Changing a minibinder against a DUF3224 domain-containing protein

The target was a DUF3224 domain-containing protein from Betaproteobacteria.

Target sequence: MMTQATGAFSVSMTPTTPDADASPPSLLPQQLGRLQLLKYYSGDLQATGRGQMLTATTEVEGSAGYVAIEHVEGSLHGKRGSFVLQHSGTMARGQPQLSITIVPDSGTGDLFGISGRCQIVLQDGGHSYVLDYELHG

Starting binder sequence: MRRRRFEFVFEVPLKTANDVEVILNRQNVLAIVRRFLRERGFVEYTISLSMELVGDHVRFHIVVDAESPEDR

Co-folded model of the target and the binder:
Amino acid sequence: MMTQATGAFSVSMTPTTPDADASPPSLLPQQLGRLQLLKYYSGDLQATGRGQMLTATTEVEGSAGYVAIEHVEGSLHGKRGSFVLQHSGTMARGQPQLSITIVPDSGTGDLFGISGRCQIVLQDGGHSYVLDYELHG
Amino acid sequence: MRRRRFEFVFEVPLKTANDVEVILNRQNVLAIVRRFLRERGFVEYTISLSMELVGDHVRFHIVVDAESPEDR
Repeated sequence: MMTQATGAFSVSMTPTTPDADASPPSLLPQQLGRLQLLKYYSGDLQATGRGQMLTATTEVEGSAGYVAIEHVEGSLHGKRGSFVLQHSGTMARGQPQLSITIVPDSGTGDLFGISGRCQIVLQDGGHSYVLDYELHG
Repeated sequence: MRRRRFEFVFEVPLKTANDVEVILNRQNVLAIVRRFLRERGFVEYTISLSMELVGDHVRFHIVVDAESPEDR
């Protein structure tokens, strides 16, 4: 029994400050990166998302990947609480794949027991989400 | 020693909703900025980069604080 929530969001991405100041010099290859995410969701989900991205680029044009963990706090269809999304995205020589799912047992408050998956769609006026979810008591 | 500050804004259209595309564009934009600095003899600098999705574009805002031992 899946319920669907839709809406729009905005997002900004900035370098993560704690790891940018690391000493000794970074052991990470130049192909790796780390960014902060800040999202504002509107529509059926009215919430703020905060998270981190870990990225990898390659020597092949159009091929890269990322993972992210994003904490989402606010209201979903009028229920208040929070949950965590995990992202896994790749592009293989221009061909995209993206998976965004709710971390098991990450729901709090009125969102306790939430599970599901999220899709992102690019359309006029910006980015839209489609969240398919259930609440398990 | 001379201090220079550069500001760059790039707006790049996106074809997909996959954030990997933003990551690939970030790599390309940084390469342009680093080439600009290298060609002008800057060797010590810091780059601050942020990006946001604006419609179907990603906007990169880049600030560089650089030091040059001598003018070129």

Nothing was measured in a laboratory, and every structure and outcome below is a computed prediction.

The first candidate carried A17I and D19W, and was predicted to bind the target less well than the starting design. Binder A17, in a loop, had rested on target I120 and V121, while binder D19, in the first helix, had lain against target M13 and Y66. The candidate could not be placed on the target with confidence. Both changes added bulk, so crowding was plausible, but neither could be blamed alone.

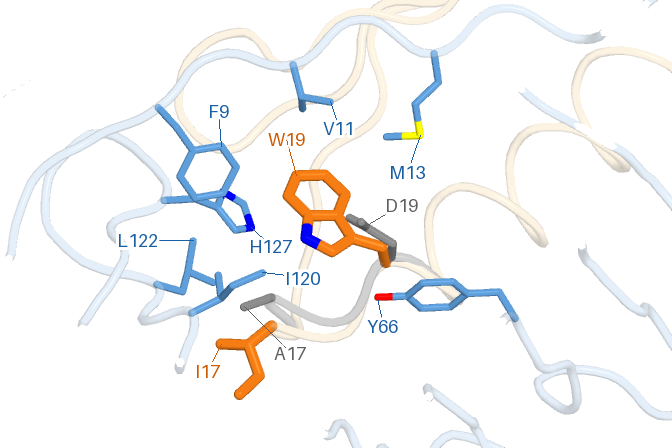
D19W and A17I near target M13, Y66 and I120, with old side chains in gray, new ones in orange and target residues in blue. Only one of the repeated predictions is pictured each time, with dashes for its possible hydrogen bonds; some don't hold up in repeat predictions, and the text doesn't count them.

With K15Y, the modelled complex seemed about as tightly bound as before. Lysine and tyrosine alike only grazed target L122 from this binder loop, so the ring apparently found little to cover. The starting design remained the parent sequence, the best so far and the basis for the next candidate.

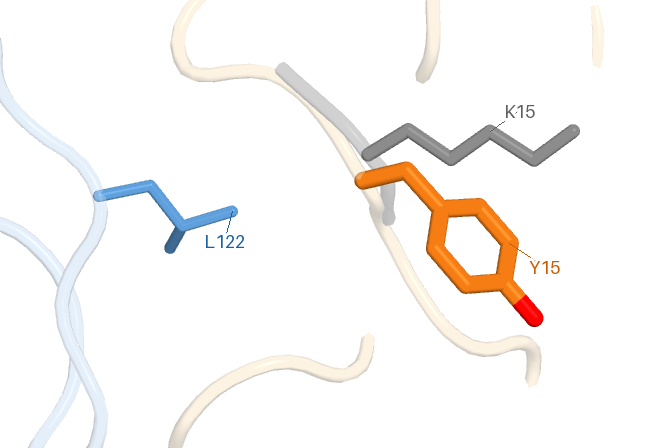
K15Y beside target L122.

With M51K introduced, the predicted affinity fell sharply. Binder M51, on the second strand, had formed a backbone hydrogen bond with target M13 and packed against M13 and L35. The lysine candidate had no reliable pose. A charge was probably hard to accommodate between these greasy side chains, where it would have to give up some of its surrounding water.

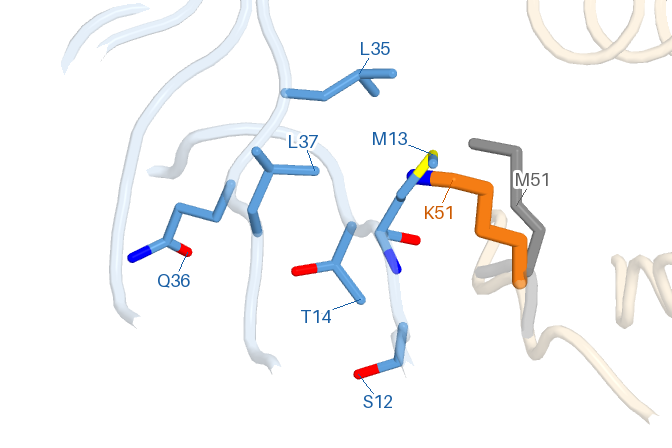
M51K laid onto the earlier design's pose, near target M13 and L35.

Once the binder acquired Q27N, the complex was expected to be about as stable as before. Binder Q27, in the first helix, had leaned on target T57, which the shorter asparagine hardly reached. Binder I23 also lost contact with target M53. Neither loss seemed to matter much, and the parent sequence was kept.

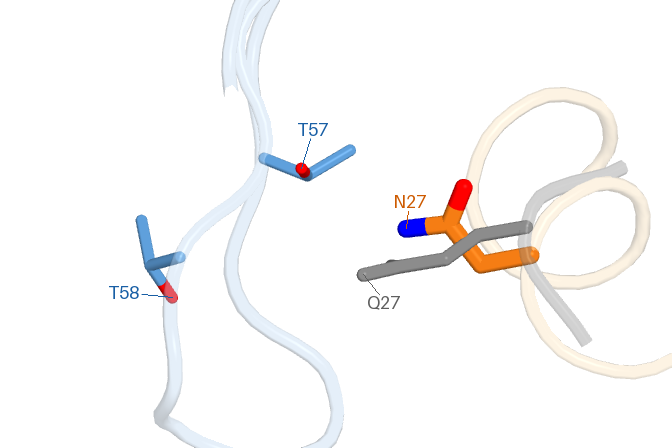
Q27N near target T57 and T58.

Given V20A, the binder was predicted to bind far better. Valine at this helix position had pressed against target A64, G65, Y66, G89, T90 and M91. Alanine kept all but the glycines, and its neighbours gained contacts: binder D19 with target M53, binder E21 with target M91, and binder L24 with target S63. The smaller side chain probably let the helix settle closer to the target's strands. This candidate became the parent sequence.

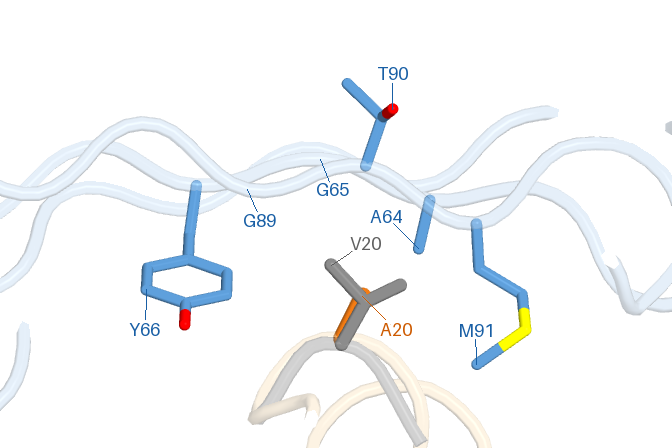
V20A among target A64, G65, Y66, G89, T90 and M91.

With A17L and V43M, the modelled complex seemed much more loosely bound. Leucine touched the same target residues as binder A17 had, I120, V121 and L122, and binder loop position 43 made no lasting contact with either side chain. Binder D56 lost target L122, while binder S50 and E52 gained target T14 and S12. Extra bulk at 17 may have shifted the fit, but the contacts did not clearly explain the drop.

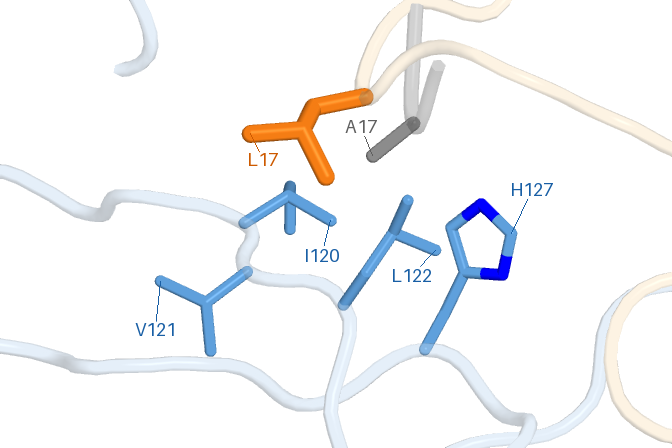
A17L against target I120, V121 and L122.

With M51I and D56T introduced, the predicted affinity rose. Binder I51 kept the backbone hydrogen bond and packing with target M13 but no longer reached L35. In a binder loop, T56 stayed on target L122 and met D124, giving up the packing and backbone bond that aspartate had made with G125. Binder L49 gained target P15, and binder I23 lost Y66. Isoleucine favors strands, and threonine removed a negative charge near an acidic target residue, so either could have helped. Both entered the parent sequence.

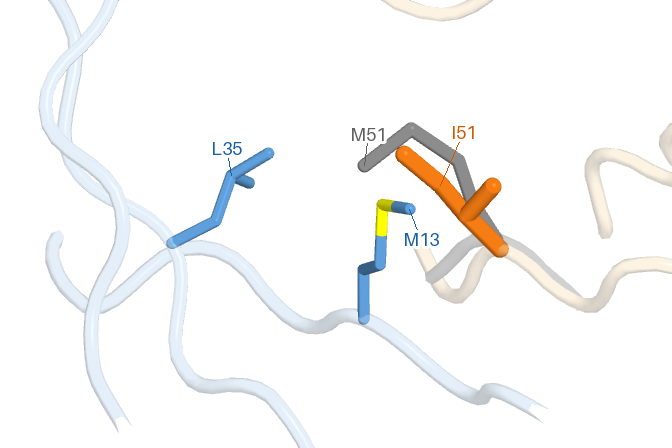
M51I beside target M13 and L35.

With the binder acquiring D19Y, the complex was expected to remain about as stable. Binder D19 had packed on target M13, M53 and Y66, and its backbone had hydrogen-bonded to Y66. Tyrosine lost that bond but kept the packing, reached target V11 and I120, and hydrogen-bonded to K39. Binder I23 regained target M53, while binder A20 and E21 lost Y66 and M91. Gains and losses may have cancelled, and the change was not kept.

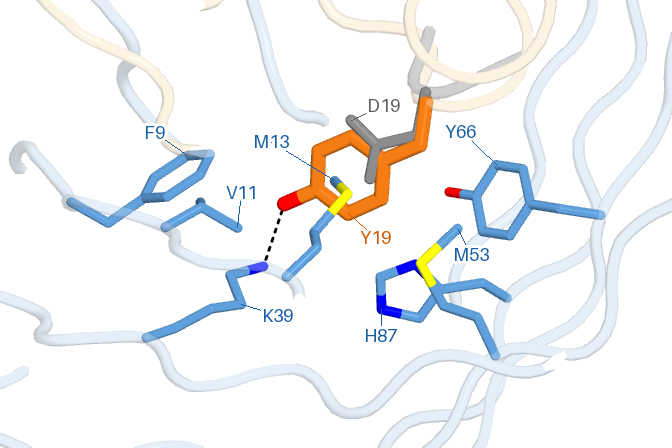
D19Y among target V11, M13, K39, M53 and Y66.

When given R26Y, the binder was predicted to bind better. Arginine at this helix position had only brushed target P15 and L35, whereas tyrosine packed against P15. Binder I23 also recovered target M53 and Y66. A flat aromatic ring is a good partner for proline, which probably helped seat the helix. R26Y joined the parent sequence.

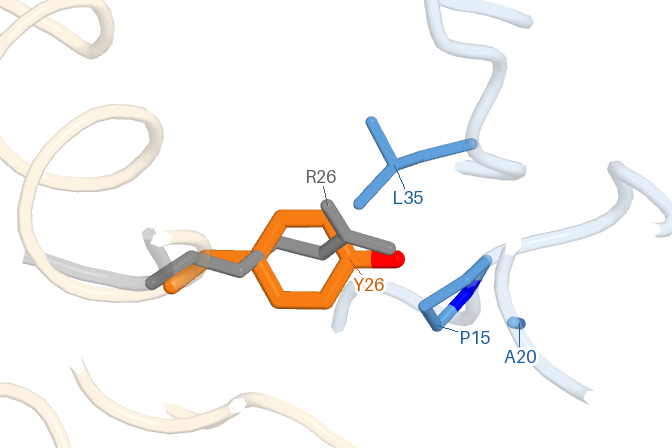
R26Y near target P15 and L35.

With V43T, the modelled complex seemed just about as tightly bound. Neither side chain made steady contact with the target from this binder loop, so exchanging a methyl group for a hydroxyl had little to act on. The parent sequence stood.

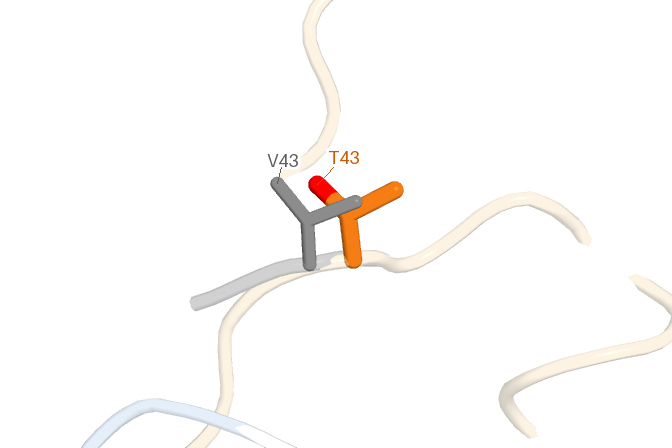
V43T, with no target residue close enough to be drawn.

After D19V and L53P were introduced, the predicted affinity fell steeply. Binder V19 kept target M53 and Y66 but lost M13 and the hydrogen bond to Y66. On the binder's second strand, P53 still packed on target V11 and H127 and added M13, but lost leucine's backbone hydrogen bond with V11. Binder helix residues A20, V22 and I23 also shed contacts. Proline lacks the amide hydrogen used in strand pairing, and valine suits helices poorly, so either change could have done harm.

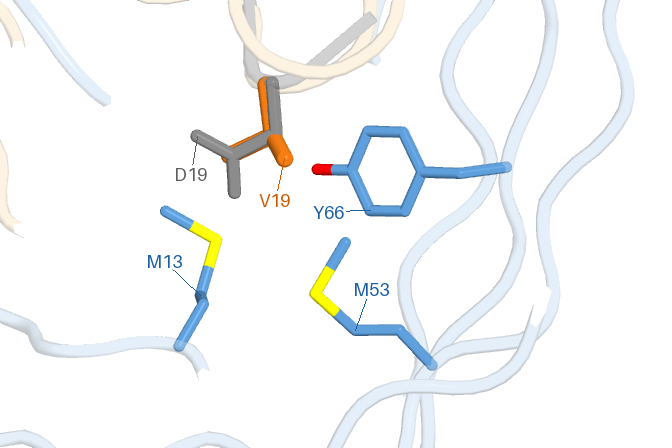
D19V near target M13, M53 and Y66.

Once the binder took on R34N and Y45G, the complex was expected to be about as stable as its parent. Binder R34, in the helix, had skimmed target D19, A20 and Q30, and binder Y45, on the second strand, had skimmed target D21, A22 and S23. Glycine made no steady contact, while asparagine and binder L30, V33 and E44 all met target L27. This flexible-looking edge apparently accepted either arrangement, and neither change was retained.

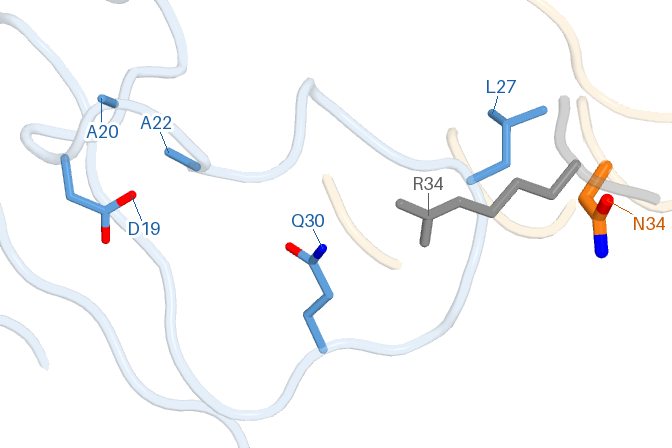
R34N near target D19, A20, L27 and Q30.

Given Y26W and G55L, the binder was predicted to bind much as before. Binder W26 kept tyrosine's contact with target P15 and extended to L35. Binder G55, in a loop, had been only loosely near target L122 and G125 to H127, and leucine there made a backbone hydrogen bond to H127. The added contacts brought no evident benefit, so the parent sequence stayed.

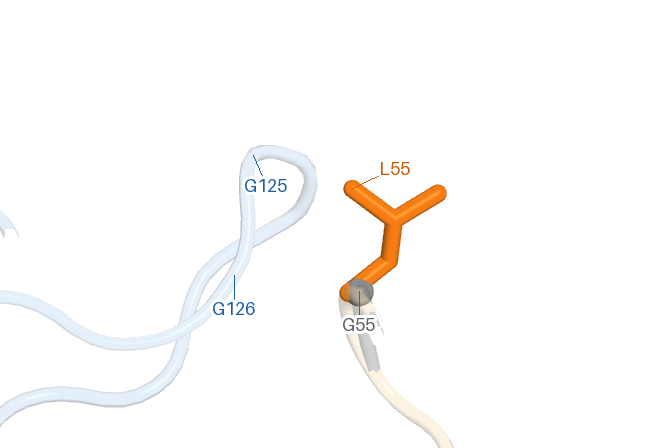
G55L beside target G125 and G126.

With L14T and D19Q, the modelled complex seemed far more loosely bound. Binder loop position 14 scarcely touched target L122 and H127 before or after. Binder Q19 kept target M13 and Y66 but lost M53 and the hydrogen bond to Y66. Binder A20 and I23 also left Y66, and binder T56 left D124, though binder N18 gained M91. The helix may have been unseated, but the missing bond alone was an unlikely cause, since D19Y had tolerated its loss. L14T could also have disturbed the binder's own packing.

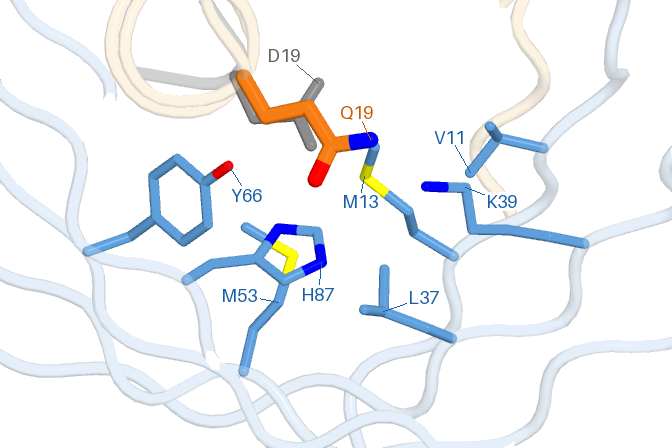
D19Q near target M13, M53 and Y66.

With Q27K introduced, the predicted affinity held roughly steady. Binder Q27 by then barely reached target T57, whereas lysine packed against it and hydrogen-bonded to the backbone of T58. Such a bond at the rim probably gained little over bonding to water, and the change was not kept.

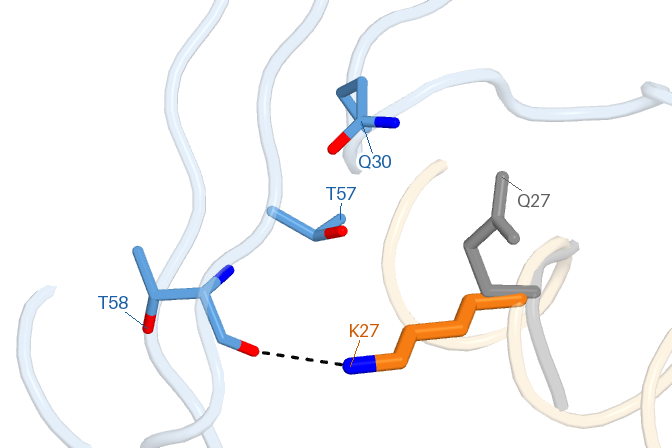
Q27K near target T57 and T58.

With the binder acquiring R34K, the complex was expected to be about as stable as before. Lysine replaced arginine's glancing contacts with a salt bridge to target D19. Exposed charge pairs often contribute little, which may be why this candidate did not displace the parent sequence.

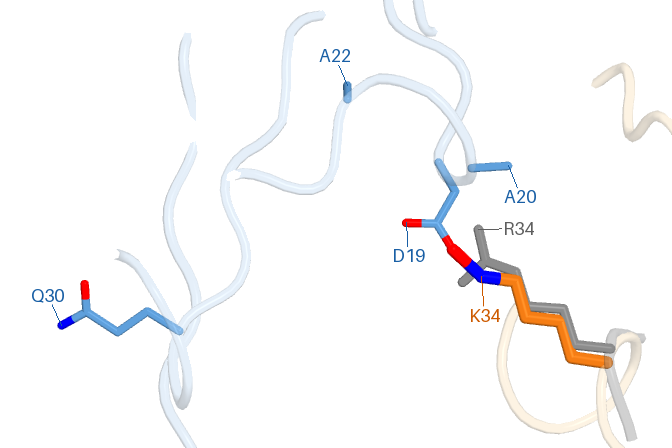
R34K near target D19, A20 and Q30.

When given K15R and Q27L, the binder was predicted to bind far worse. Binder R15 grazed target L122, as lysine had, and also G94. Binder L27 packed on target T57 more fully than glutamine had. Elsewhere, binder D19 lost its hydrogen bond to target Y66, and binder I23 lost its packing there. The helix may have shifted, but these contacts did not account well for so large a drop or show which change caused it.

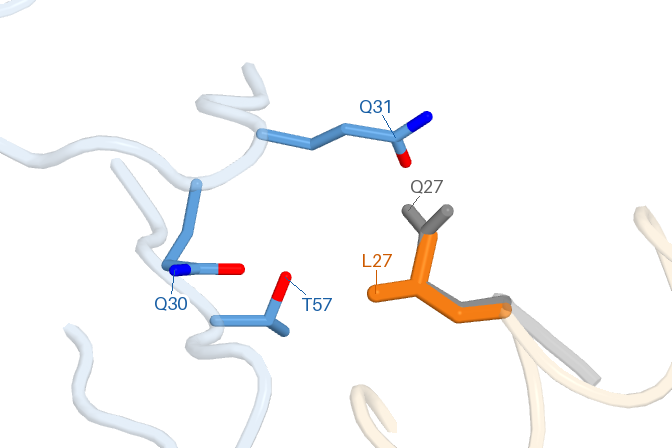
Q27L near target Q30, Q31 and T57.

The best design overall carried V20A, R26Y, M51I and D56T. It had a confidently modelled interface and was predicted to bind far better than the starting design.

Final binder sequence: MRRRRFEFVFEVPLKTANDAEVILNYQNVLAIVRRFLRERGFVEYTISLSIELVGTHVRFHIVVDAESPEDR

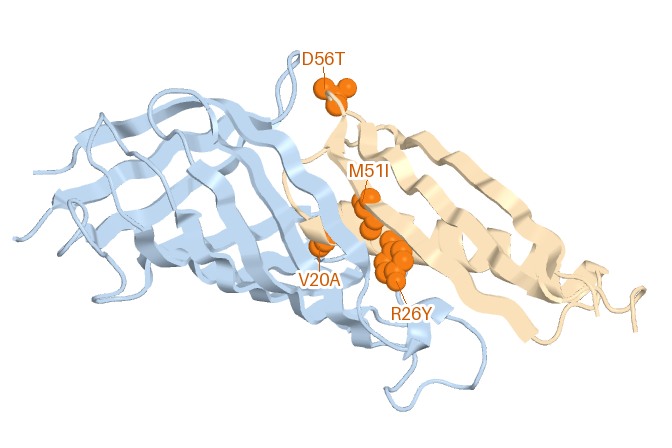
The whole final complex, with the target in pale blue, the binder in pale orange and side chains that differ from the start as orange spheres.

The predictions favored a binder whose helix lay close against the target's strands. The clearest preference was for a small side chain, alanine, at binder position 20, facing target A64, Y66, T90 and M91. Around it, hydrophobic binder residues V22, I23 and L24 covered target M13, M53, T55, Y66 and M91, and an aromatic ring at binder position 26 suited target P15. Aspartate or tyrosine served at binder position 19. In the preceding binder loop, A17 sat on target I120 to L122, and N18 hydrogen-bonded to the backbone of target T90 and Q97.

The favored design also paired its second strand with the target, with hydrophobic binder I51 and L53 making backbone hydrogen bonds to target M13 and V11. Binder T56 lay beside target L122 and D124, though its benefit was never separated from that of I51.

The predictions argued against lysine at binder position 51. Less certainly, because these came in pairs, they disfavored larger residues at 17, tryptophan, valine or glutamine at 19, proline at 53, L14T, and K15R together with Q27L. Polar contacts added at the rim, through binder positions 27 and 34, brought no predicted gain, while the clear single improvements came from a better fit of the helix.